# Reviewing edits to an antibody Fv against a Ruminococcus helix-turn-helix protein

## The starting design

The starting design is an antibody Fv modelled against a helix-turn-helix domain protein from Ruminococcus. Every structure and binding change here comes from a computational model, and none is measured.

Target sequence: MYTLYSTHTSGKIVTLYIHSFKPKRIPDFALNDNSTVSDRLKFYRISCGLMQKEIAAQIGVDRTTYARWENNVLSAYPLDKLTLLAEIFGCKVTDLLDEYNKFLINGQGSYIRNLQKKKSLTRCRLAELMSVSVGRVKDWESERKRVSMKCYVRLMEINK

Starting design: VH: EVKLVESGGGLVQPGGSLRLSCATSGFDIGKYRMAWVRQPPGKALEWLAFISPSIFGGTTDYSASVKGRFTISRDNSQSILYLQMNTLRAEDSATYYCARTERPGGYFEYWGQGTLVTVSA VL: QVLMTQTPLSLPVSLGDQASISCRSSQSLDFFGYVDFLEWYLQKPGQSPKLLIYKASNRASGVPDRFSGSGSGTDFTLKISRVEAEDLGVYYCFQSLYDPETFGGGTKLEIK

Computed backbone of the complex, before any changes:
């Protein structure tokens, strides 16, 4: 399960450029829909020709903490740090999100309503397929309750 | 100093084609998400397209209004951004701006001065 | 596609007045409780747009402190504490969270 945190200690973000990197590096792997936040952080850092030490210093964390973020060890990502990383990499912060967190930010309610239309499913039918109450599906559609990662995976399988 | 200068606008007939250029200086065009935005006379701004940084594959995306007709591209060695516009329509008449997208939110801090495209019979 | 609705469409003022411009988005611009990805631009007559505010409330470089942005989620406001002649033009809100990125319809700030 992936968790994002918001940490507000300072409001100022300094937009400064990429530090020097003499040769351009090609990442060892390509990103895909199964790529984690950790995979994306590593991909963008290597693509920018930056060492973990350099990035850690720029965002105000120790190198060991940053290294853990890149290695899928145990992931809680401060949103302020994730935003600073996107600035350093020259990408949008949403480019650093895995597919589950993209699903959340793009509107789970619309996704679920469209799935029901596409598959000709009533709320009752969808609730049965998901092994949840009809009330839970209704809460998901209204976005009163967040879809869990487990339920997200089931939704993706039903939509296939 | 960051500068963007559009050129290539003009008068064109419906169904015609036109290529806009955006000459840039003061930054590495390949390191930024670049965009085209247009404004019909007396109307609101409309985002058209972006191209991602080259180190991230240079992927592109388009608004529904121009998808399939317009192509964004760039030449990093000459620091020029392009917009190839095909199958032009009267509703494409506008001032066209290039802009550098700032991160992390994708907003535009630096804009060119614009180039006018008029599509009329 | 995210719809951005600005009100009013036209705002006549006298120099020195306070002005307030509203922007509503059809989807929340909140990034998981951290920031809202909402920008404000000013386009003066005959000029290209210039950034005033980013992330809902941060003034861009060189923007006077009489400009302030506020709001969250779907409702945002730009305030000008004392309108000067150089502030006249069309103000646009812009959301930068969702693709495609979208502008509001504009609010014209003009002299009575």
């Amino acid at each position: 399960m992936y968790t994002l945190y918001s940490t507000h200690t300072s409001g100022k973000i300094v937009t400064l450029y990429i530090h020097s990197f003499k040769p351009k590096r090609i990442p060892d792997f390509a990103l895909n829909d199964n790529s984690t936040v950790s995979d994306r952080l590593k991909f963008y850092r290597i693509s920018c020709g930056l060492m973990q030490k350099e990035i850690a210093a720029q965002i105000g964390v120790d190198r060991t903490t940053y290294a853990r973020w890149e290695n899928n060890v145990l992931s809680a990502y401060p949103l302020d740090k994730l935003t600073l990383l996107a600035e350093i990499f020259g990408c949008k912060v949403t480019d650093l999100l895995d597919e589950y967190n993209k699903f959340l930010i793009n509107g789970q309610g619309s996704y679920i309503r469209n799935l029901q239309k596409k598959k000709s499913l009533t709320r009752c039918r969808l609730a049965e397929l998901m092994s949840v109450s009809v009330g839970r599906v209704k809460d998901w559609e209204s976005e009163r309750k967040r879809v869990s990662m487990k339920c997200y995976v089931r939704l993706m399988e039903i939509n296939k | 100093e960051v500068k963007l200068v559009e050129s290539g606008g003009g008068l064109v007939q419906p169904g015609g084609s036109l290529r806009l250029s955006c000459a840039t200086s003061g930054f590495d065009i390949g390191k930024y998400r670049m965009a085209w935005v247009r404004q019909p006379p007396g109307k609101a701004l409309e985002w058209l397209a972006f191209i991602s940084p080259s180190i991230f594959g240079g992927t592109t995306d388009y608004s529904a209004s121009v998808k399939g007709r317009f192509t964004i591209s760039r030449d990093n060695s000459q620091s020029i951004l392009y917009l190839q516009m095909n199958t032009l329509r009267a509703e494409d008449s506008a001032t066209y701006y290039c802009a550098r997208t700032e991160r992390p939110g994708g907003y535009f801090e630096y804009w060119g001065q614009g180039t006018l495209v008029t599509v009329s019979a | 596609q995210v719809l951005m609705t600005q009100t009013p469409l036209s705002l006549p003022v006298s120099l020195g007045d306070q002005a307030s411009i509203s922007c509503r988005s059809s989807q929340s611009l909140d990034f998981f409780g951290y920031v809202d990805f909402l920008e404000w631009y000013l386009q003066k007559p005959g000029q290209s747009p210039k950034l005033l505010i980013y992330k809902a409330s941060n003034r861009a470089s060189g923007v006077p402190d009489r400009f302030s942005g506020s709001g969250s989620g779907t409702d945002f406001t730009l305030k000008i504490s004392r309108v000067e002649a150089e502030d006249l033009g069309v103000y646009y809100c812009f959301q930068s969270l969702y693709d495609p990125e979208t502008f509001g319809g504009g609010t014209k700030l003009e002299i009575k």

Binder residues are marked HC (heavy chain) or LC (light chain), and unmarked residues belong to the target. Numbering runs sequentially along each chain, not by an antibody scheme.

CDR-L1 lays LC F31, LC F32 and LC Y34 over a largely hydrophobic target surface that includes L79, V93, L97 and I105. In CDR-L3, LC D99 and LC E101 form salt bridges with target K92. CDR-H3 lies by T83, G90 and V93, while HC F56 in CDR-H2 rests against Y44, S47, C48, F89 and C91.

Each candidate is built on the reference, the best design so far, and compared with it.

## Candidate 1: HC P104S and LC F37W

HC P104 rests on target T83 and shares a backbone hydrogen bond with V93, which LC F37 also touches. Where these edits are made, predicted affinity slips. The model finds no reliable pose. Serine may loosen CDR-H3 or tryptophan may crowd V93, but the effects cannot be separated.

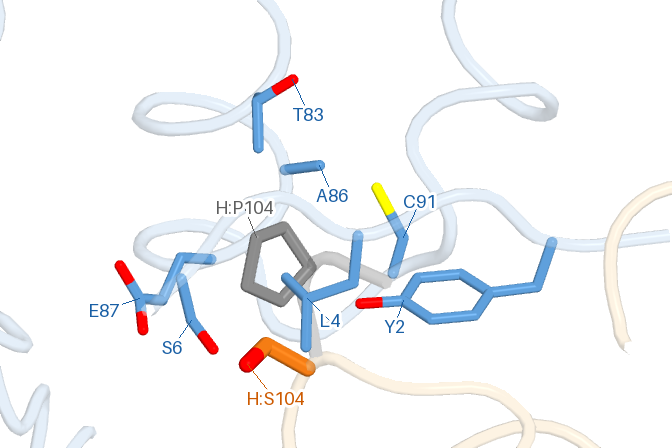
HC P104S near target T83, A86 and E87, with the old side chain gray, the new one orange and target residues blue. Dashes in these pictures mark polar contacts in a single prediction; a bond that most other predictions lack is treated as absent in the text.

## Candidate 2: HC E102N and LC F32L

HC E102 has no lasting target contact, while LC F32 lies against L4, L79, L97 and I105. Incorporating both edits is expected to reduce affinity. The placement becomes uncertain. Leucine may cover this hydrophobic patch less well than a ring, though the lost CDR-H3 charge could also matter.

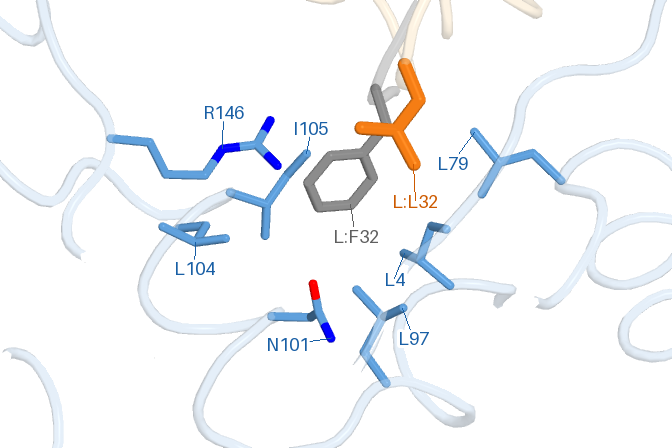
LC F32L, overlaid on the reference pose, near target L4, L79, L97 and I105.

## Candidate 3: HC R33N, LC F31V and LC Y34R

HC R33 presses against target K92 despite their like charges. LC F31 covers L79, V93, L97 and I105, and LC Y34 meets H8, L79, D80 and T83. The modelled interface after these edits is plausibly less stable. No clear pose emerges. Losing two aromatic rings may outweigh any relief of charge repulsion.

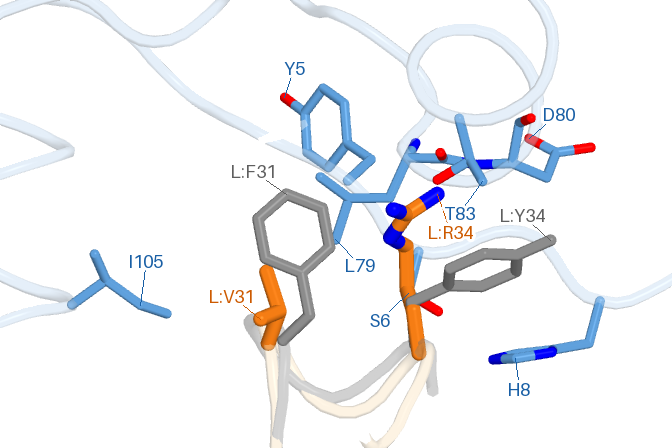
LC Y34R and LC F31V, overlaid on the reference pose, near target L79, D80, T83 and I105.

## Candidate 4: LC F31K

LC F31 sits among the nonpolar side chains of target L79, V93, L97 and I105. The LC F31K variant is predicted to be a weaker binder than the reference. It cannot be placed reliably. Lysine probably pays to bury its charge while failing to replace the ring's packing.

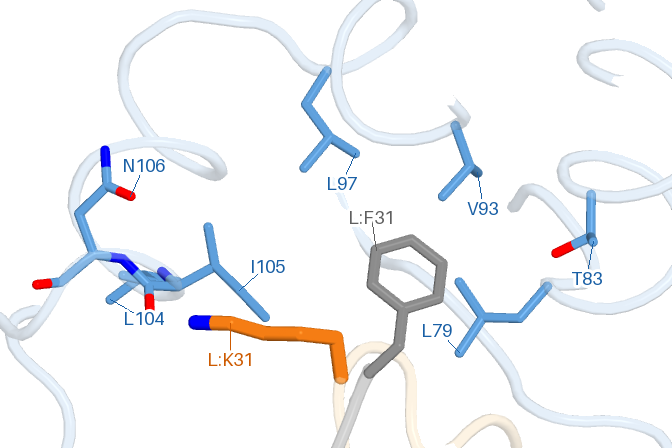
LC F31K, overlaid on the reference pose, near target L79, V93, L97 and I105.

## Candidate 5: HC Y107F, LC Y34W and LC L97Y

HC Y107 makes no consistent contact, LC Y34 lies along target H8, L79, D80 and T83, and LC L97 touches I105. Once these edits are introduced, the Fv becomes a weaker binder in the model. Its pose is unresolved. Either enlarged LC side chain might crowd the interface, but no edit is isolated.

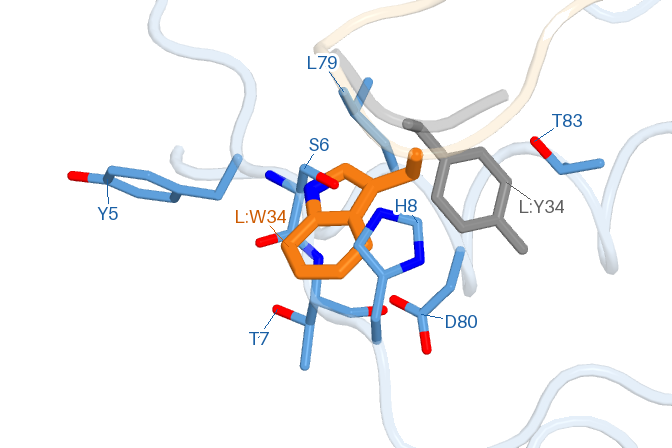
LC Y34W, overlaid on the reference pose, near target H8, L79, D80 and T83.

## Candidate 6: HC K31Y, HC I55L and LC G33Q

All three positions are peripheral: HC K31 grazes target G90, HC I55 brushes K24, S47 and C48, and LC G33 just reaches S6. Taken together, the edits appear to disfavor predicted binding. No dependable pose results, and such light contacts do not explain why. CDR-L1 might need glycine's backbone freedom.

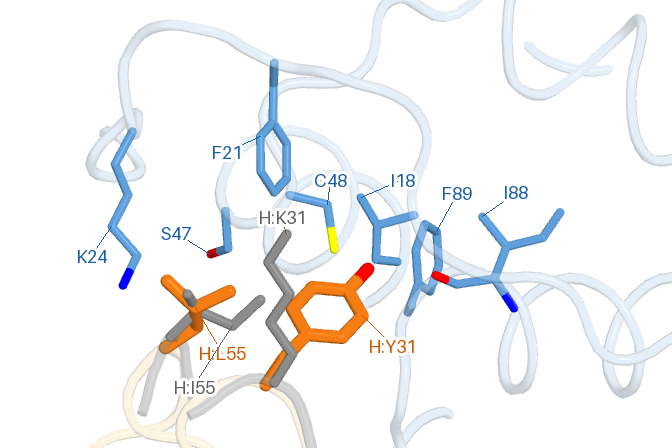
HC I55L and HC K31Y, overlaid on the reference pose, near target K24, S47, C48 and F89.

## Candidate 7: LC Y34H

LC Y34 spans target L79 and the more polar H8, D80 and T83. Where this edit is made, computed affinity falls. The model settles on no pose. Aromaticity alone seems insufficient, perhaps because the smaller, more polar histidine matches tyrosine's reach and packing poorly.

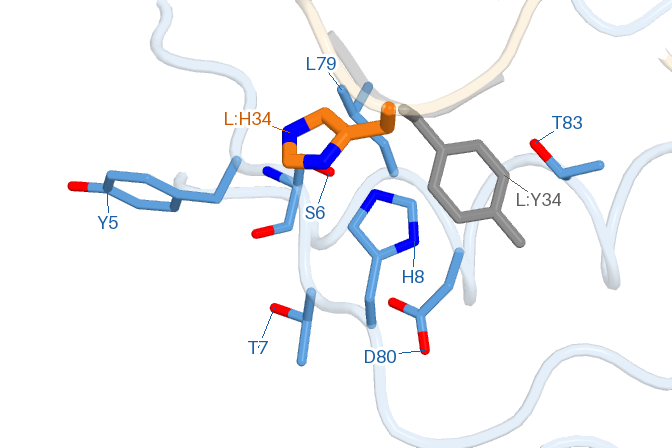
LC Y34H, overlaid on the reference pose, near target H8, L79, D80 and T83.

## Candidate 8: HC R33E, HC P104Q and LC Y34L

HC R33 adjoins target K92, HC P104 contacts T83 and V93, and LC Y34 covers the area around L79 and D80. Incorporating these edits is predicted to reduce affinity. The pose is again uncertain. Glutamate could complement K92, but any benefit may be masked by the other edits, particularly the loss of tyrosine.

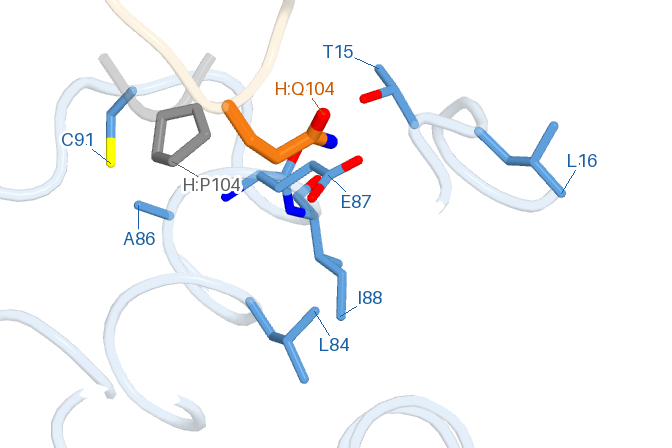
HC P104Q, overlaid on the reference pose, near target A86, E87 and C91.

## Candidate 9: LC Y98I

LC Y98 in CDR-L3 hydrogen-bonds to the backbone of target I105. The modelled interface after this edit is plausibly far more stable, and the candidate becomes the reference. LC I98 only skims I105 and N106, while LC F32 gains contact with N101. These changes hardly explain so large an effect. A smaller side chain may let the LC loops settle better, even at the cost of a hydrogen bond.

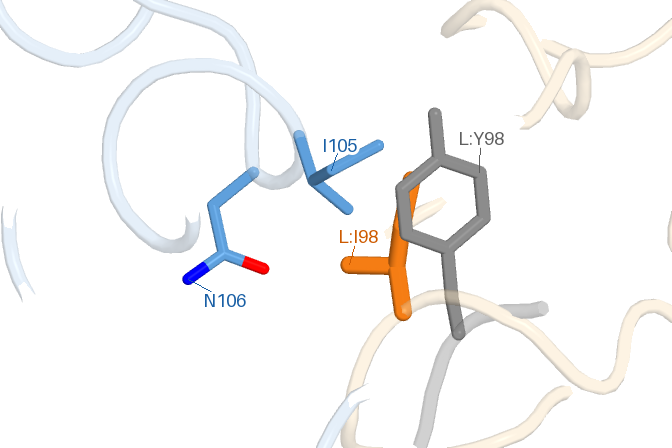
LC Y98I beside target I105 and N106.

## Candidate 10: HC G106L, LC F37Y and LC S96R

In the new reference, HC G106 and LC S96 only graze target K92, and LC F37 rests on V93. This variant is predicted to be a stronger binder than the reference, so all three edits are carried forward.

HC L106 now lies against C91 and K92, LC Y37 keeps V93, and LC R96 still scarcely meets K92. The pose shifts, giving backbone hydrogen bonds from HC I55 to S47 and HC G105 to E87, and bringing HC R103 onto F21. HC F56 leaves C91, HC P104 leaves A86, and LC F32 leaves N101. Leucine plausibly fills space that glycine leaves empty, but the credit belongs to the set.

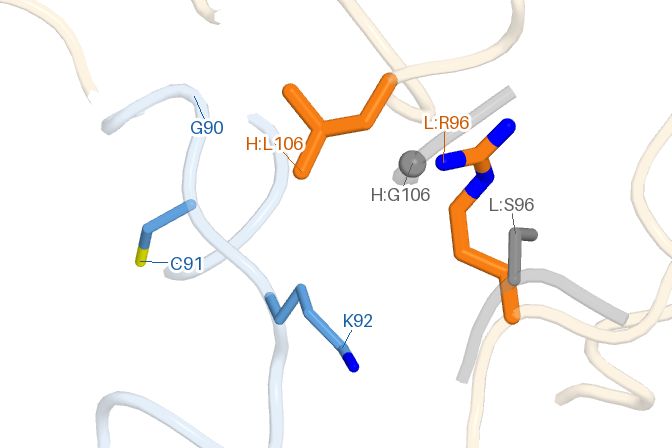
HC G106L and LC S96R near target G90, C91 and K92, with the earlier binder overlaid on the new pose.

## Candidate 11: HC R103T

HC R103 leans on target F21. Once threonine is introduced, the Fv is expected to bind neither more tightly nor more weakly, and the reference stays. The pose moves and HC T103 meets G90 instead, suggesting that the F21 contact is replaceable.

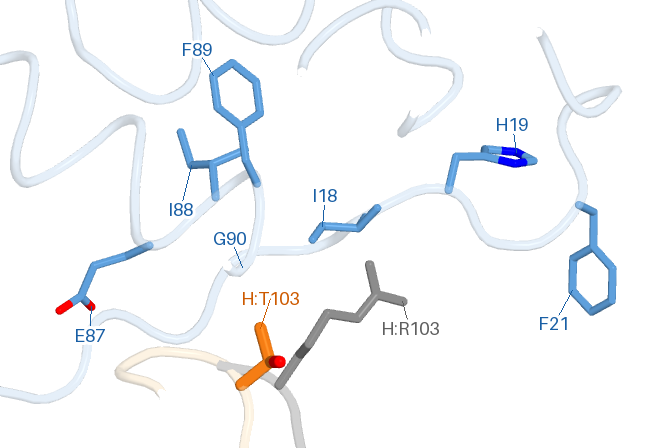
HC R103T with target F21, E87 and G90.

## Candidate 12: HC P104G

HC P104 now rests against target E87. Taken on its own, this edit appears binding-neutral in the model and is not kept. In a shifted pose, glycine lightly touches A86, E87, G90 and C91. HC F56 regains C91, HC L106 trades C91 for E87, and LC F32 reaches L104. The HC R103 contact with F21 and the HC G105 bond to E87 disappear. Gains and losses seem to cancel, so proline looks dispensable in this background.

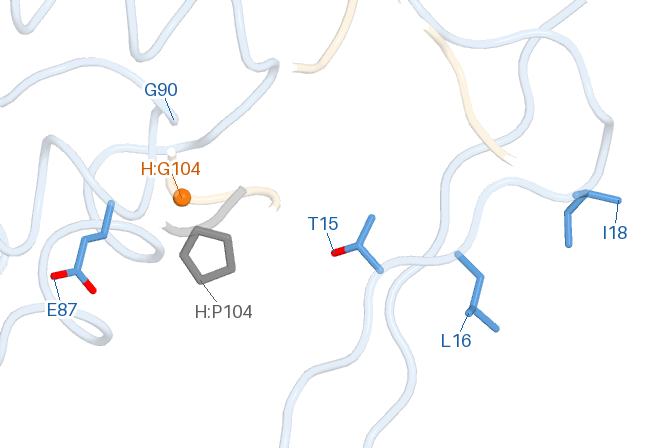
HC P104G with target I18, E87 and G90.

## Candidate 13: HC F56I, LC F31Y and LC F32L

HC F56 covers target Y44, S47, C48 and F89. LC F31 sits among L79, T83, V93, L97 and I105, with LC F32 on L79 and I105. Where these edits are made, predicted affinity drops sharply. No trustworthy pose remains. Removing two rings and adding a hydroxyl in nonpolar surroundings may disturb both chains' footholds, though each edit's share is unknown.

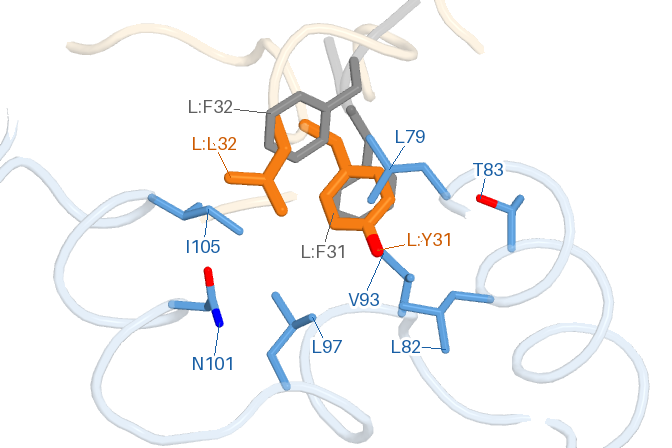
LC F31Y and LC F32L near target L79, V93, L97 and I105.

## Candidate 14: HC I55M

HC I55 touches target F21 and makes a backbone hydrogen bond to S47. Incorporating methionine is not expected to alter affinity appreciably, and the reference stands. HC M55 keeps the bond and lies against C48, while HC R103 loses F21. A main-chain bond probably leaves some freedom in the choice of side chain.

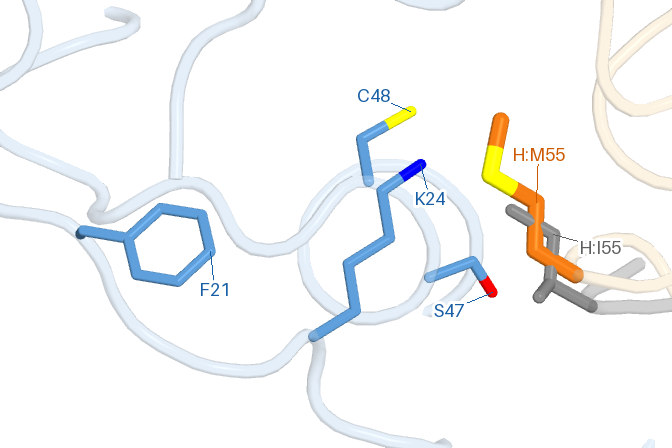
HC I55M near target F21, S47 and C48.

## Candidate 15: LC D30N and LC F32Y

LC D30 has no persistent target contact, and LC F32 lies on L79 and I105. The computed interface after these edits is plausibly more stable, and both enter the reference. LC N30 stays clear of the target, and LC Y32 retains the ring's contacts. HC R103 exchanges F21 for a hydrogen bond to the E87 backbone, while HC P104 loses its packing on E87. Local contacts do not explain the gain. The removed charge or added hydroxyl may adjust how the Fv sits.

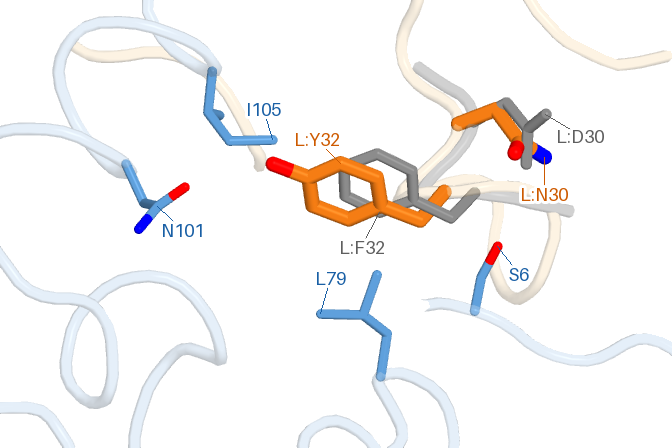
LC F32Y and LC D30N near target S6, L79, N101 and I105.

## Candidate 16: HC L106F, LC Y32L and LC I98V

HC L106 covers target G90, C91 and K92, LC Y32 meets L79 and I105, and LC I98 now rests on N106. This variant is predicted to be a weaker binder than the reference. Each new side chain keeps the same partners, but HC R103 loses its bond to the E87 backbone. Leucine at LC 32 recurs in candidates with weaker predictions, making it a suspect, although it is never tested alone.

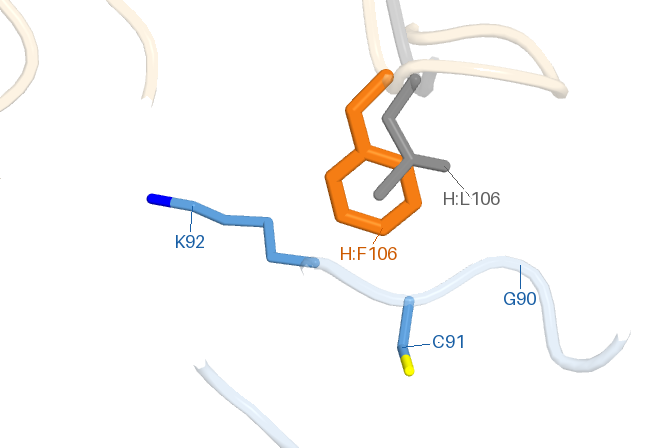
HC L106F beside target G90, C91 and K92.

## Candidate 17: LC Y32S and LC Y34F

LC Y32 contacts target L79 and I105, and LC Y34 contacts L79 and D80. Once both edits are introduced, the Fv becomes a weaker binder in the model. LC S32 keeps only L79, whereas LC F34 keeps both partners. Backbone-directed hydrogen bonds from HC R103 to E87 and LC Q27 to N106 are lost. Serine seems too short to reach I105, though the missing hydroxyl at LC 34 may also count.

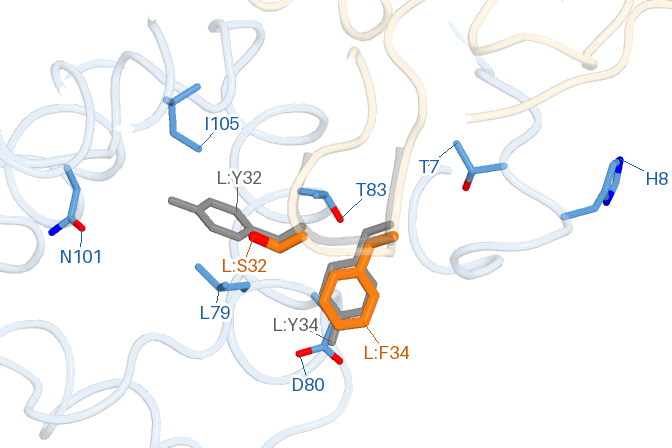
LC Y34F and LC Y32S near target L79, D80 and I105.

## The final design

The best design is candidate 15, which carries HC G106L with LC D30N, F32Y, F37Y, S96R and Y98I. It is predicted to bind far better than the start, with a confidently modelled interface.

Final design: VH: EVKLVESGGGLVQPGGSLRLSCATSGFDIGKYRMAWVRQPPGKALEWLAFISPSIFGGTTDYSASVKGRFTISRDNSQSILYLQMNTLRAEDSATYYCARTERPGLYFEYWGQGTLVTVSA VL: QVLMTQTPLSLPVSLGDQASISCRSSQSLNFYGYVDYLEWYLQKPGQSPKLLIYKASNRASGVPDRFSGSGSGTDFTLKISRVEAEDLGVYYCFQRLIDPETFGGGTKLEIK

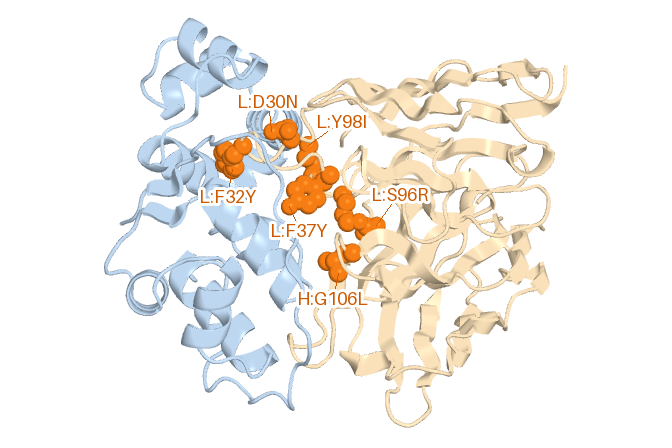
The whole final complex, with the target pale blue, the binder pale orange and side chains that differ from the start as orange spheres.

## What this target wants from a binder

The predictions favor aromatic cover for the target surface formed by L79, T83, V93, L97 and I105. That means phenylalanine at LC 31 and tyrosine at LC 32 and LC 34, with LC Y37 on V93 and LC L97 on I105. Beside N106, isoleucine at LC 98 is strongly preferred to tyrosine, the clearest single-edit gain.

The best model pairs target K92 with acidic LC D99 and LC E101, and E87 with LC K55, although these positions are never varied. On the heavy chain it places leucine at HC 106 over G90, C91 and K92, and phenylalanine at HC 56 by Y44 and F89. HC I55, HC R103 and HC G105 add hydrogen bonds around S47 and E87. Single edits suggest some latitude at HC 55, HC 103 and HC 104.

The predictions argue against lysine at LC 31 and histidine at LC 34. On evidence from combined edits only, they also disfavor other replacements at those positions and small or aliphatic side chains at LC 32.